Design review of an antibody Fv against an archaeal ferrous ion uptake subunit

An aspartate on one strand of the target was the landmark of the site, ringed in the starting design by side chains from the first light-chain loop. The target was an archaeal ferrous ion uptake system subunit, possibly a single domain of it, and the binder was an antibody Fv. Every structure and binding outcome here was computed, with nothing measured in the laboratory.

Target sequence: MGGAVKTLLEVPEGRTVRVVDVAAGKGAAAMLYELGIRPGARVEVVKSGPGPVIVRVGGAKYSLGRGLAAKVIVEEEQG

Starting design: VH: EVKLVESGGGLVKPGGSLKLSCTASGITFSGKYTSWVRQIPEKRLEWVASILDSELIYYPDSVKGRFTISRDNVRNILYLQMSSLRSEDTALYYCARSYSLEYWGQGTLVTVSS VL: DIVMTQAAFSNPVTLGTSASISCRSTKSLVTFSGITSLYWYLQKPGQSPQLLIYQLSNRYSGVPDRFSSSGSGTDFTLRISRVEAEDVGVYYCAQKLGDPTTFGGGTKLEIK

In silico complex, binder last:
């Protein structure tokens, strides 16, 4: 069962996904790129609940506001 | 199997109110991008509202202040509360799920007529 | 808002031949990542819309490879090779680059 792309906020905790795009304005996109959140990157959703989303990118954890996380477009990894 | 079923459409006078519901089976709404999209028959589609969670709710200017999207994650129901209805709100209202609008219901018809 | 423009009708086509449907946007749909945020939906007679293409050229699951989509940042074309009777319907382009998401007016594919 394949699907189209989704936002990072739609990814359950514990899943690792691949970034396809950052659908945000240039300032927000640049900020995410600085964290390594850019097309091709692998991102693990460590915690997703009320409040900020905690992700792991390149071994480091980051706290993303939900508005910003909603702009990160991802796809599920193929097994 | 995934199924979205809208309800609550009907005939209402201008200035009136109506609440639409969409129930889902085979998928969940909690934590997912869910939307209302409307269509005047044989005319264009127009996005009306989206909700990802209680702090991430989006409306176009055409309905902002008049429509309220909400969601019951436990019962898996998406709502659209419409008020101050106008004749141009007459349309078939679809419930859709996911960022890419992968799943659509059959629609519920809202007619606003004096 | 980003306006998406389509002609209301395609030129009627003979079964088994190719059809093209055009879509234009008032603003480039290319993100900083080089991804084009263009989507195509098909609404067959009496049915709800269904997703065909996402992010310019990716076919959704179950969509035959005779459907393809390409374009520049503002001009897009959906091409259907070997048109079949089941392809009849209205084709909508849409963008998800900006808020709000907006749809084209739809192009009706007709078989002669």
């Amino acid at each position: 069962m394949g699907g189209a792309v989704k936002t990072l906020l739609e990814v359950p905790e514990g899943r690792t996904v691949r970034v396809v795009d950052v659908a945000a304005g240039k300032g927000a996109a640049a900020m995410l790129y600085e964290l390594g959140i850019r097309p091709g990157a692998r991102v693990e959703v460590v915690k997703s609940g009320p409040g900020p989303v905690i992700v792991r990118v390149g071994g480091a954890k980051y706290s993303l506001g939900r508005g910003l996380a909603a702009k990160v477009i991802v796809e599920e990894e193929q097994g | 199997e995934v199924k979205l079923v809208e309800s609550g459409g009907g005939l209402v006078k201008p200035g009136g109110s109506l609440k639409l519901s969409c129930t889902a089976s085979g998928i969940t709404f909690s934590g997912k991008y869910t939307s209302w999209v409307r269509q005047i028959p044989e005319k264009r589609l127009e996005w009306v509202a989206s909700i990802l969670d209680s702090e991430l709710i989006y409306y176009p200017d055409s309905v902002k202040g008049r429509f309220t999207i909400s969601r019951d994650n436990v019962r898996n129901i998406l709502y659209l509360q419409m008020s101050s209805l106008r004749s141009e709100d007459t349309a078939l209202y679809y419930c859709a799920r996911s960022y890419s609008l992968e799943y659509w219901g059959q629609g519920t018809l809202v007619t606003v007529s004096s | 808002d980003i306006v998406m423009t389509q002609a209301a009708f395609s030129n009627p086509v003979t079964l088994g031949t190719s059809a093209s449907i055009s879509c234009r946007s008032t603003k480039s749909l290319v993100t900083f990542s080089g991804i084009t945020s263009l989507y195509w939906y098909l609404q067959k007679p009496g049915q709800s819309p269904q997703l065909l293409i996402y992010q310019l050229s990716n076919r959704y699951s179950g969509v035959p490879d005779r459907f393809s989509s390409s374009g520049s940042g503002t001009d897009f074309t959906l091409r259907i090779s070997r048109v079949e009777a089941e392809d009849v319907g209205v084709y909508y382009c849409a963008q998800k680059l900006g808020d709000p998401t907006t749809f084209g007016g739809g192009t009706k594919l007709e078989i002669k």

Positions are numbered sequentially along each chain, not by an antibody scheme. Binder residues are marked heavy or light, and all others belong to the target. The aspartate was Asp21, and the modelled site also took in the N-terminal loop, Leu9 and Glu10, and the helical residues Arg66, Ala70 and Lys71. Each mutant was compared with the parent sequence, meaning the best design up to that point.

Mutant 1. The swap heavy S100F, in CDR-H3, was predicted to impair binding severely. Heavy Ser100 had hydrogen-bonded to the backbone of target Val5, and with phenylalanine there the complex had no reliable pose. A serine hydroxyl can tuck close against a main chain, whereas a phenyl ring cannot make that bond and probably needed more room than was available.

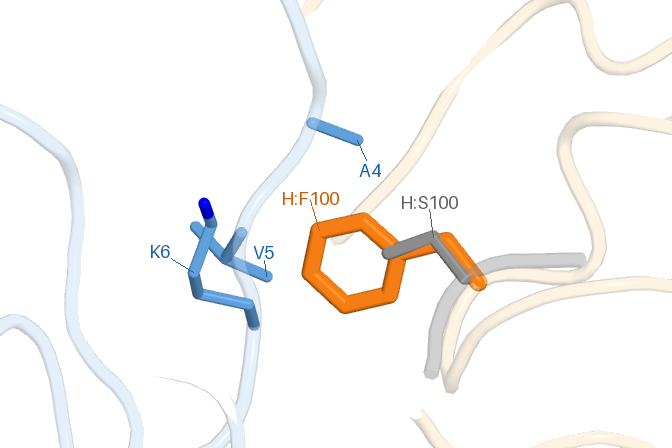
Heavy S100F laid onto the parent's pose near target Ala4, Val5 and Lys6, with the old side chain gray, the new one orange and target residues blue. The close-ups each come from a single predicted structure, whose polar contacts are dashed; the discussion ignores those that don't recur across predictions.

Mutant 2. Heavy L52G and D53Y, both in CDR-H2, came out far behind in the prediction. Heavy Leu52 had rested on target Leu9, and heavy Asp53 had formed a salt bridge with Arg66. The mutant could not be placed on the target with confidence. It gave up a hydrophobic contact and a charge pair at once, so either loss, or both, could have been responsible.

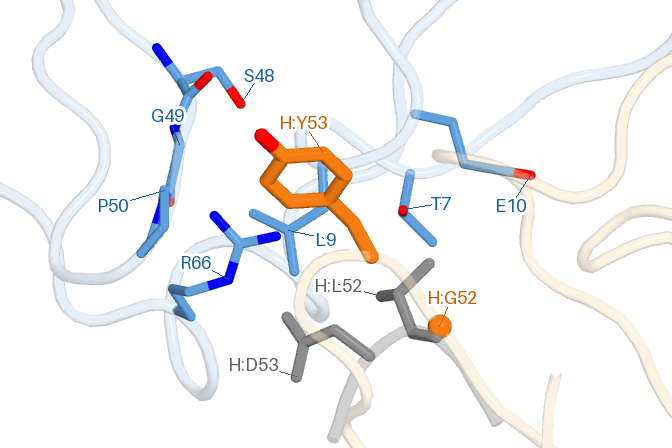
Heavy L52G and D53Y laid onto the parent's pose, with target residues including Leu9, Glu10 and Arg66.

Mutant 3. With heavy L52I and L56Y, the modelled interaction got stronger. Heavy Ile52 kept the contact with Leu9, while heavy Tyr56 lay against Leu9 and Ala70, where the leucine had touched Arg66. Heavy Glu55 now packed against Arg66, formed a salt bridge with it and hydrogen-bonded to the backbone of Gly51, although heavy Glu102 lost its bond to the Ala4 backbone. The loop seemed better matched, with a ring on the nonpolar patch and an acid beside the arginine. Neither swap could be credited alone, and both entered the parent sequence.

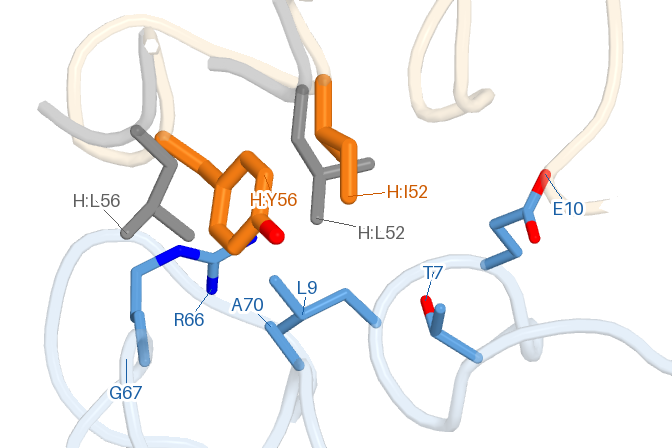
Heavy L52I and L56Y, with target residues including Leu9, Arg66 and Ala70.

Mutant 4. Light Y54L, a framework swap, was inferior by the score. Light Tyr54 had covered target Ala4 and Val5, but the leucine reached only Gly2. Light Ser61 gained a main-chain hydrogen bond with Gly2, while heavy Tyr99 lost touch with Val5 and Lys6 and heavy Ser100 lost its bond to Val5. The broad ring had probably held the target's N-terminal loop where CDR-H3 could grip it.

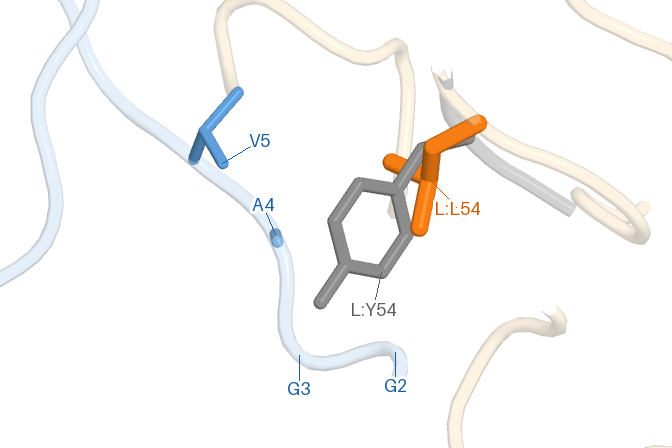
Light Y54L beside target Gly2, Gly3, Ala4 and Val5.

Mutant 5. Light T31K, in CDR-L1, was predicted to destabilize the complex greatly. Light Thr31 had hydrogen-bonded to Asp21 and packed against both it and Ala23. Lysine might seem a natural partner for an aspartate, yet no dependable pose emerged. The position probably called for a short hydrogen-bond donor, and a long, flexible side chain would overshoot a carboxylate so close by.

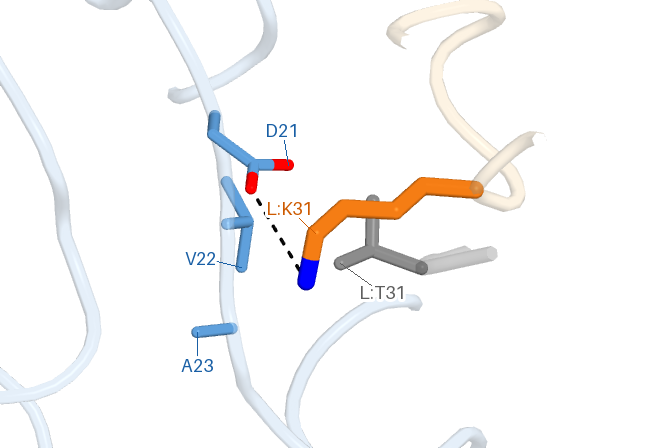
Light T31K with target Asp21, Val22 and Ala23.

Mutant 6. Heavy Y33I with light F32W left predicted binding about where it was. Heavy Ile33, in CDR-H1, kept the tyrosine's packing on Glu10 and the hydrogen bond made through its own backbone. Light Trp32 covered the same helical patch as the phenylalanine: target Lys26, Ala29, Ala30 and Tyr33. Both positions appeared tolerant of these nonpolar replacements, though opposing effects could have cancelled. Neither swap was kept.

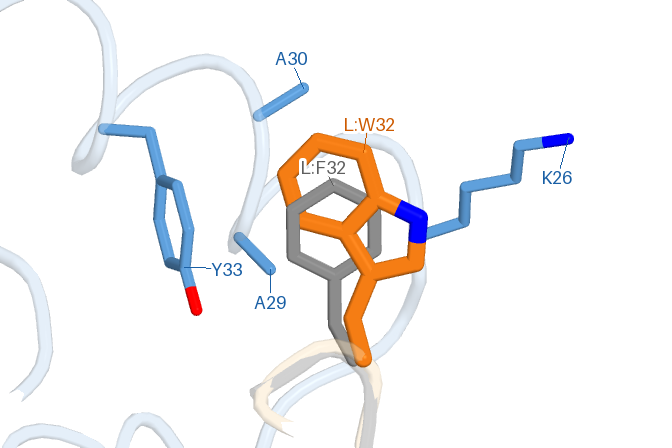
Light F32W against target Lys26, Ala29, Ala30 and Tyr33.

Mutant 7. Heavy Y33L was predicted to improve binding. The leucine made the same main-chain hydrogen bond and packing contact with Glu10 as the tyrosine, and heavy Glu102 regained its bond to the backbone of Ala4. A smaller side chain may have let the surfaces settle together, but the local contacts did not explain the gain. Heavy Leu33 joined the parent sequence.

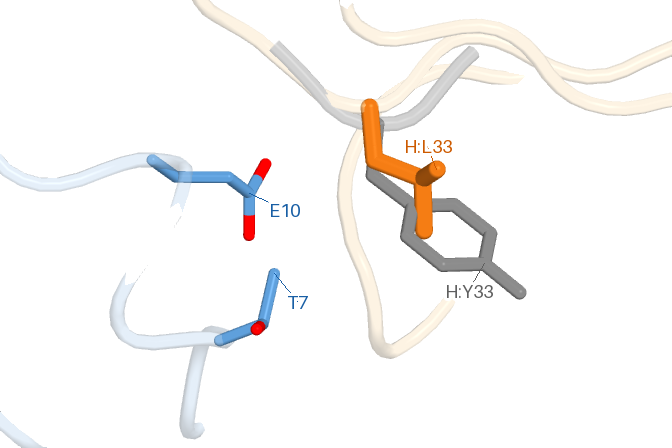
Heavy Y33L near target Thr7 and Glu10.

Mutant 8. The modelled interaction got much weaker with light F32S. The phenylalanine had spread across target Lys26, Ala29, Ala30 and Tyr33, whereas serine only grazed Val22, Ala24, Ala29 and Tyr33. Heavy Glu102 lost its bond to Ala4, and heavy Tyr103 gained one to the Gly2 backbone. Together with the tolerated tryptophan of mutant 6, this suggested that the shallow, largely nonpolar helix face needed a large ring to cover it.

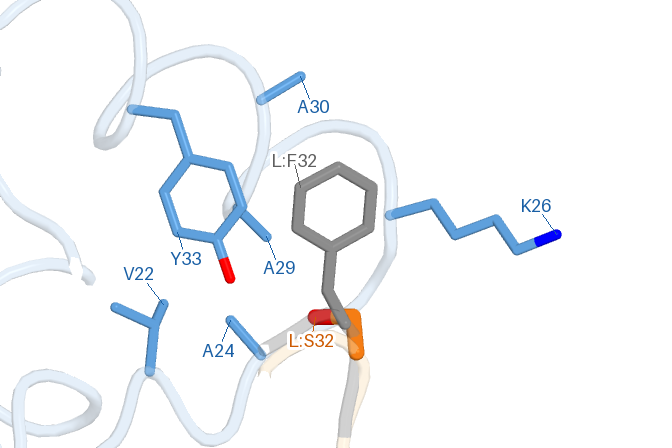
Light F32S with target Val22, Ala24, Lys26, Ala29, Ala30 and Tyr33.

Mutant 9. Heavy L33E combined with light I35V came out behind in the prediction. Heavy Glu33 kept the main-chain bond to Glu10 but replaced nonpolar packing with a negative charge next to that acidic residue. Light Val35, in CDR-L1, touched Asp21 just as isoleucine had. Charge repulsion was the likelier cause, although the two swaps were not separated.

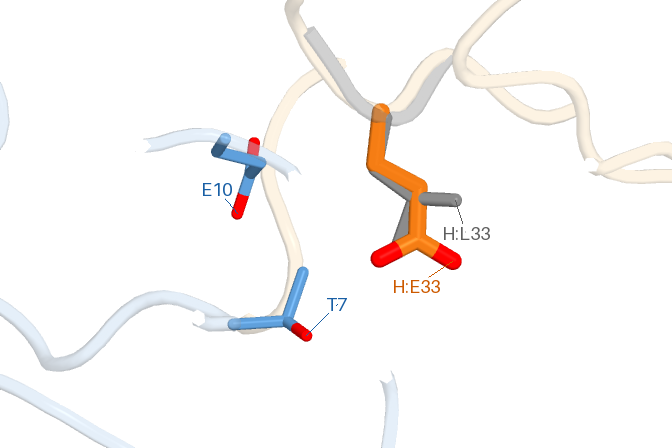
Heavy L33E near target Thr7 and Glu10.

Mutant 10. Heavy Y56V and E102D together were far inferior by the score. Valine made no lasting contact where heavy Tyr56 had covered Leu9 and Ala70. In CDR-H3, heavy Asp102 only brushed Ala4, which the glutamate had both packed against and hydrogen-bonded. Backbone bonds from heavy Lys32 to Glu10 and from heavy Glu55 to Gly51 also disappeared. New contacts, heavy Ile52 with Glu10 and light Tyr54 with the Gly3 backbone, did not compensate. Both shortened side chains seemed to fall short of their partners.

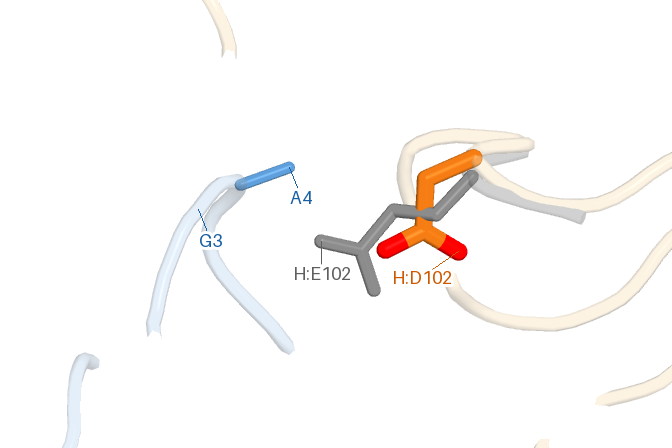
Heavy E102D beside target Gly3 and Ala4.

Mutant 11. The pair heavy K32F and light I35V was predicted to stabilize the complex. Heavy Lys32, in CDR-H1, had hydrogen-bonded to the backbone of Glu10, but it also sat near the like charge of target Lys6. Phenylalanine hardly reached Glu10, and heavy Tyr99 gained a main-chain hydrogen bond to that residue. Light Val35 again preserved the packing on Asp21. Relief of the lysine repulsion was a plausible reason for the gain, though neither swap was tested alone. Both were carried into the parent sequence.

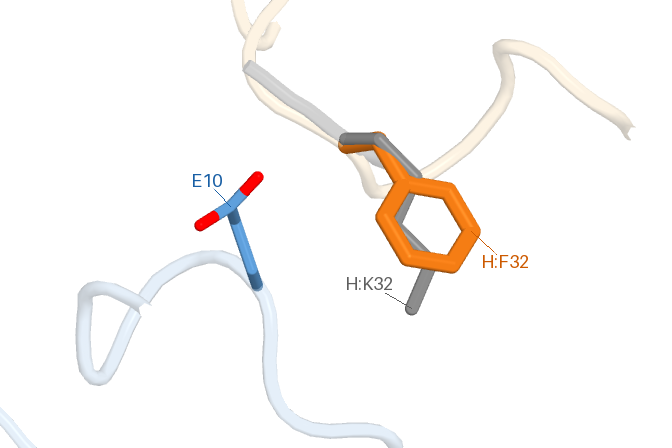
Heavy K32F near target Glu10.

Mutant 12. Light V35T came out far behind in the prediction. Threonine kept the valine's packing on Asp21 and added a hydrogen bond to it, while light Thr31 lost contact with Ala23. These contacts did not readily explain so large a drop. Asp21 already had hydroxyl partners in light Thr31 and Ser33, so another may have disturbed the loop or cost more to desolvate than it returned.

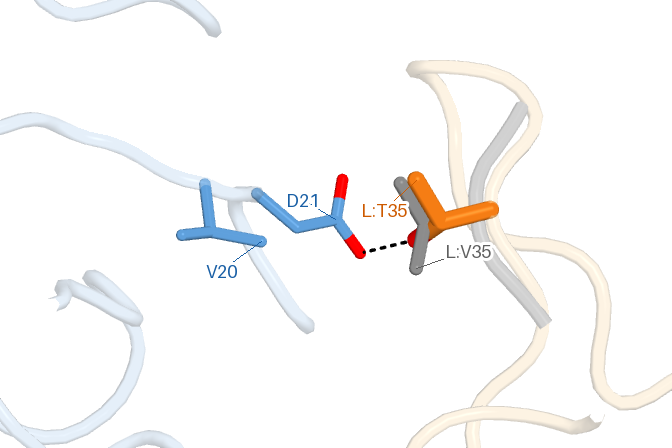
Light V35T with target Val20 and Asp21.

Mutant 13. Heavy S100M with light T31V was predicted to impair binding drastically. The swaps removed the hydroxyls that had bonded to the Val5 backbone and to Asp21, and no trustworthy pose remained. Valine is nearly the shape of threonine, which hinted that the hydroxyl itself mattered, but the bulky methionine could have been enough alone. The result agreed with mutants 1 and 5 in favoring small polar residues at these positions.

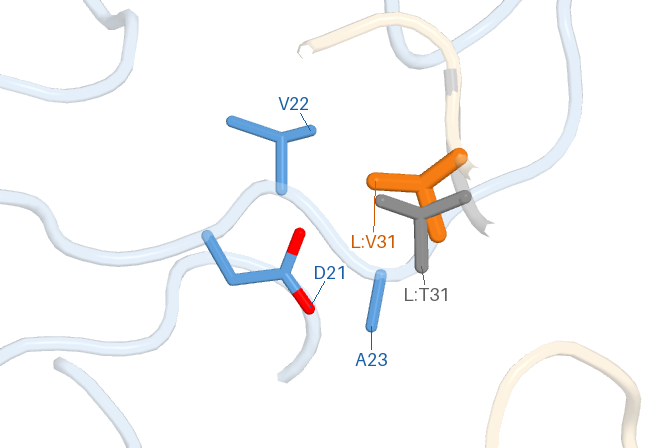
Light T31V with target Asp21, Val22 and Ala23.

Mutant 14. With heavy Y56L and light V35N, the modelled interaction got weaker. The restored heavy Leu56 returned to Arg66 and left Leu9 and Ala70, and heavy Glu55 lost its contacts with Pro50, Gly51 and Arg66. This largely reversed the rearrangement of mutant 3, suggesting that the tyrosine had organized the loop. Light Asn35 still touched Asp21 and added a bond to the Val20 backbone, but after the threonine result this polar swap could also have contributed to the loss.

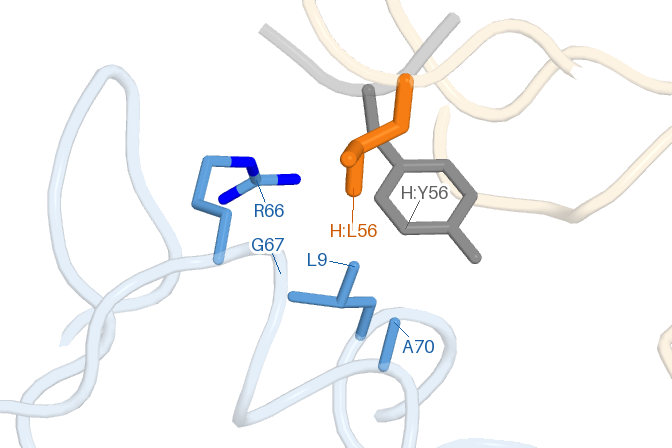
Heavy Y56L with target Leu9, Arg66, Gly67 and Ala70.

Mutant 15. Heavy Y99L, in CDR-H3, was predicted to destabilize the complex. The tyrosine had packed against Val5, Lys6, Thr7 and Ile73 and made a main-chain bond to Glu10. Leucine held on to Val5, Lys6 and Ile73 but lost Thr7 and the bond, and a regained salt bridge between heavy Glu55 and Arg66 did not make up for it. The ring probably filled this part of the site more completely.

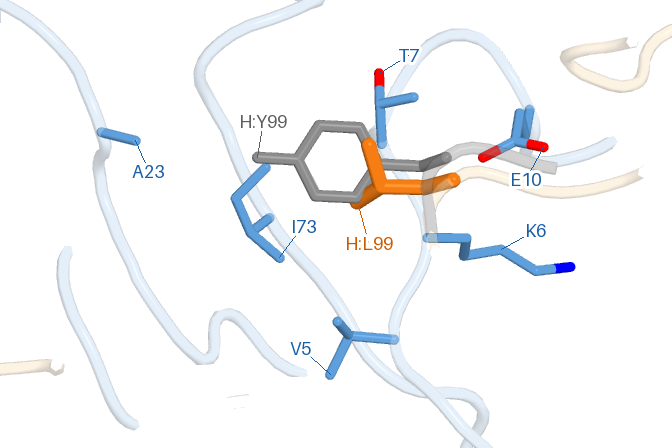
Heavy Y99L with target residues including Val5, Lys6, Thr7, Glu10 and Ile73.

Mutant 16. Light Y60M, in CDR-L2, came out roughly level in the prediction. Light Tyr60 had touched Gly3 and Ala4, and methionine kept only Ala4. The contact with Gly3, near the target's chain end, apparently added little. The parent sequence was unchanged.

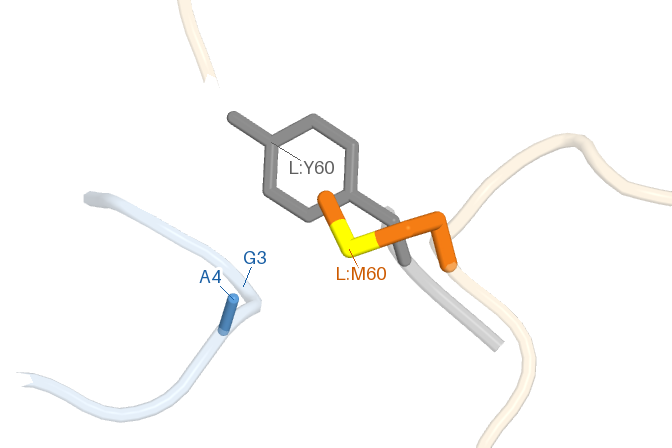
Light Y60M beside target Gly3 and Ala4.

The best design overall was mutant 11, which differed from the start by heavy K32F, Y33L, L52I and L56Y and light I35V. It came out far ahead of the starting design in the prediction, and its interface was modelled with confidence.

Final design: VH: EVKLVESGGGLVKPGGSLKLSCTASGITFSGFLTSWVRQIPEKRLEWVASIIDSEYIYYPDSVKGRFTISRDNVRNILYLQMSSLRSEDTALYYCARSYSLEYWGQGTLVTVSS VL: DIVMTQAAFSNPVTLGTSASISCRSTKSLVTFSGVTSLYWYLQKPGQSPQLLIYQLSNRYSGVPDRFSSSGSGTDFTLRISRVEAEDVGVYYCAQKLGDPTTFGGGTKLEIK

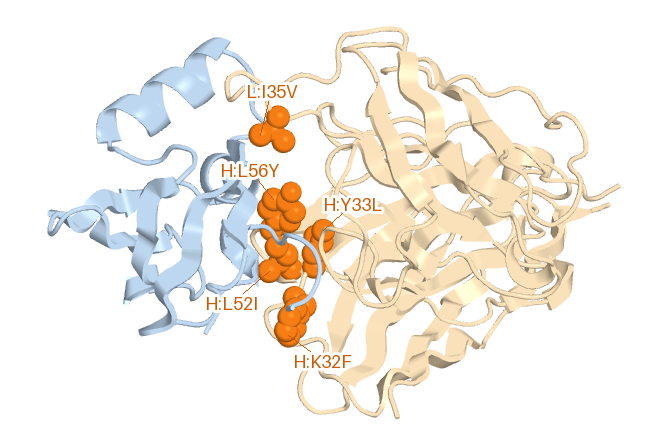
The whole final complex, with the target pale blue, the binder pale orange and the side chains that differ from the start as orange spheres.

The predictions favored aromatic side chains on the target's nonpolar surfaces: light Phe32 on the helix around Ala29, light Tyr54 on Ala4 and Val5, and heavy Tyr99 between the N-terminal loop and Ile73. Heavy Tyr56 on Leu9 and Ala70 fitted the same pattern, though it was only changed in paired swaps. Small hydroxyl residues were preferred at heavy 100, facing the Val5 backbone, and at light 31, facing Asp21. Aliphatic residues suited heavy 33, heavy 52 and light 35, while light 60 tolerated methionine.

The best model also kept heavy Asp53 and Glu55 beside Arg66, heavy Glu102 within reach of Ala4, and light Asp99 paired with Lys71, although none of these acids was tested alone. The predictions argued against bulk at the two hydroxyl positions, against shrinking the main aromatic contacts and against a polar residue at light 35, even one that added a hydrogen bond. More tentatively, they disfavored an acid beside target Glu10 or a base beside target Lys6.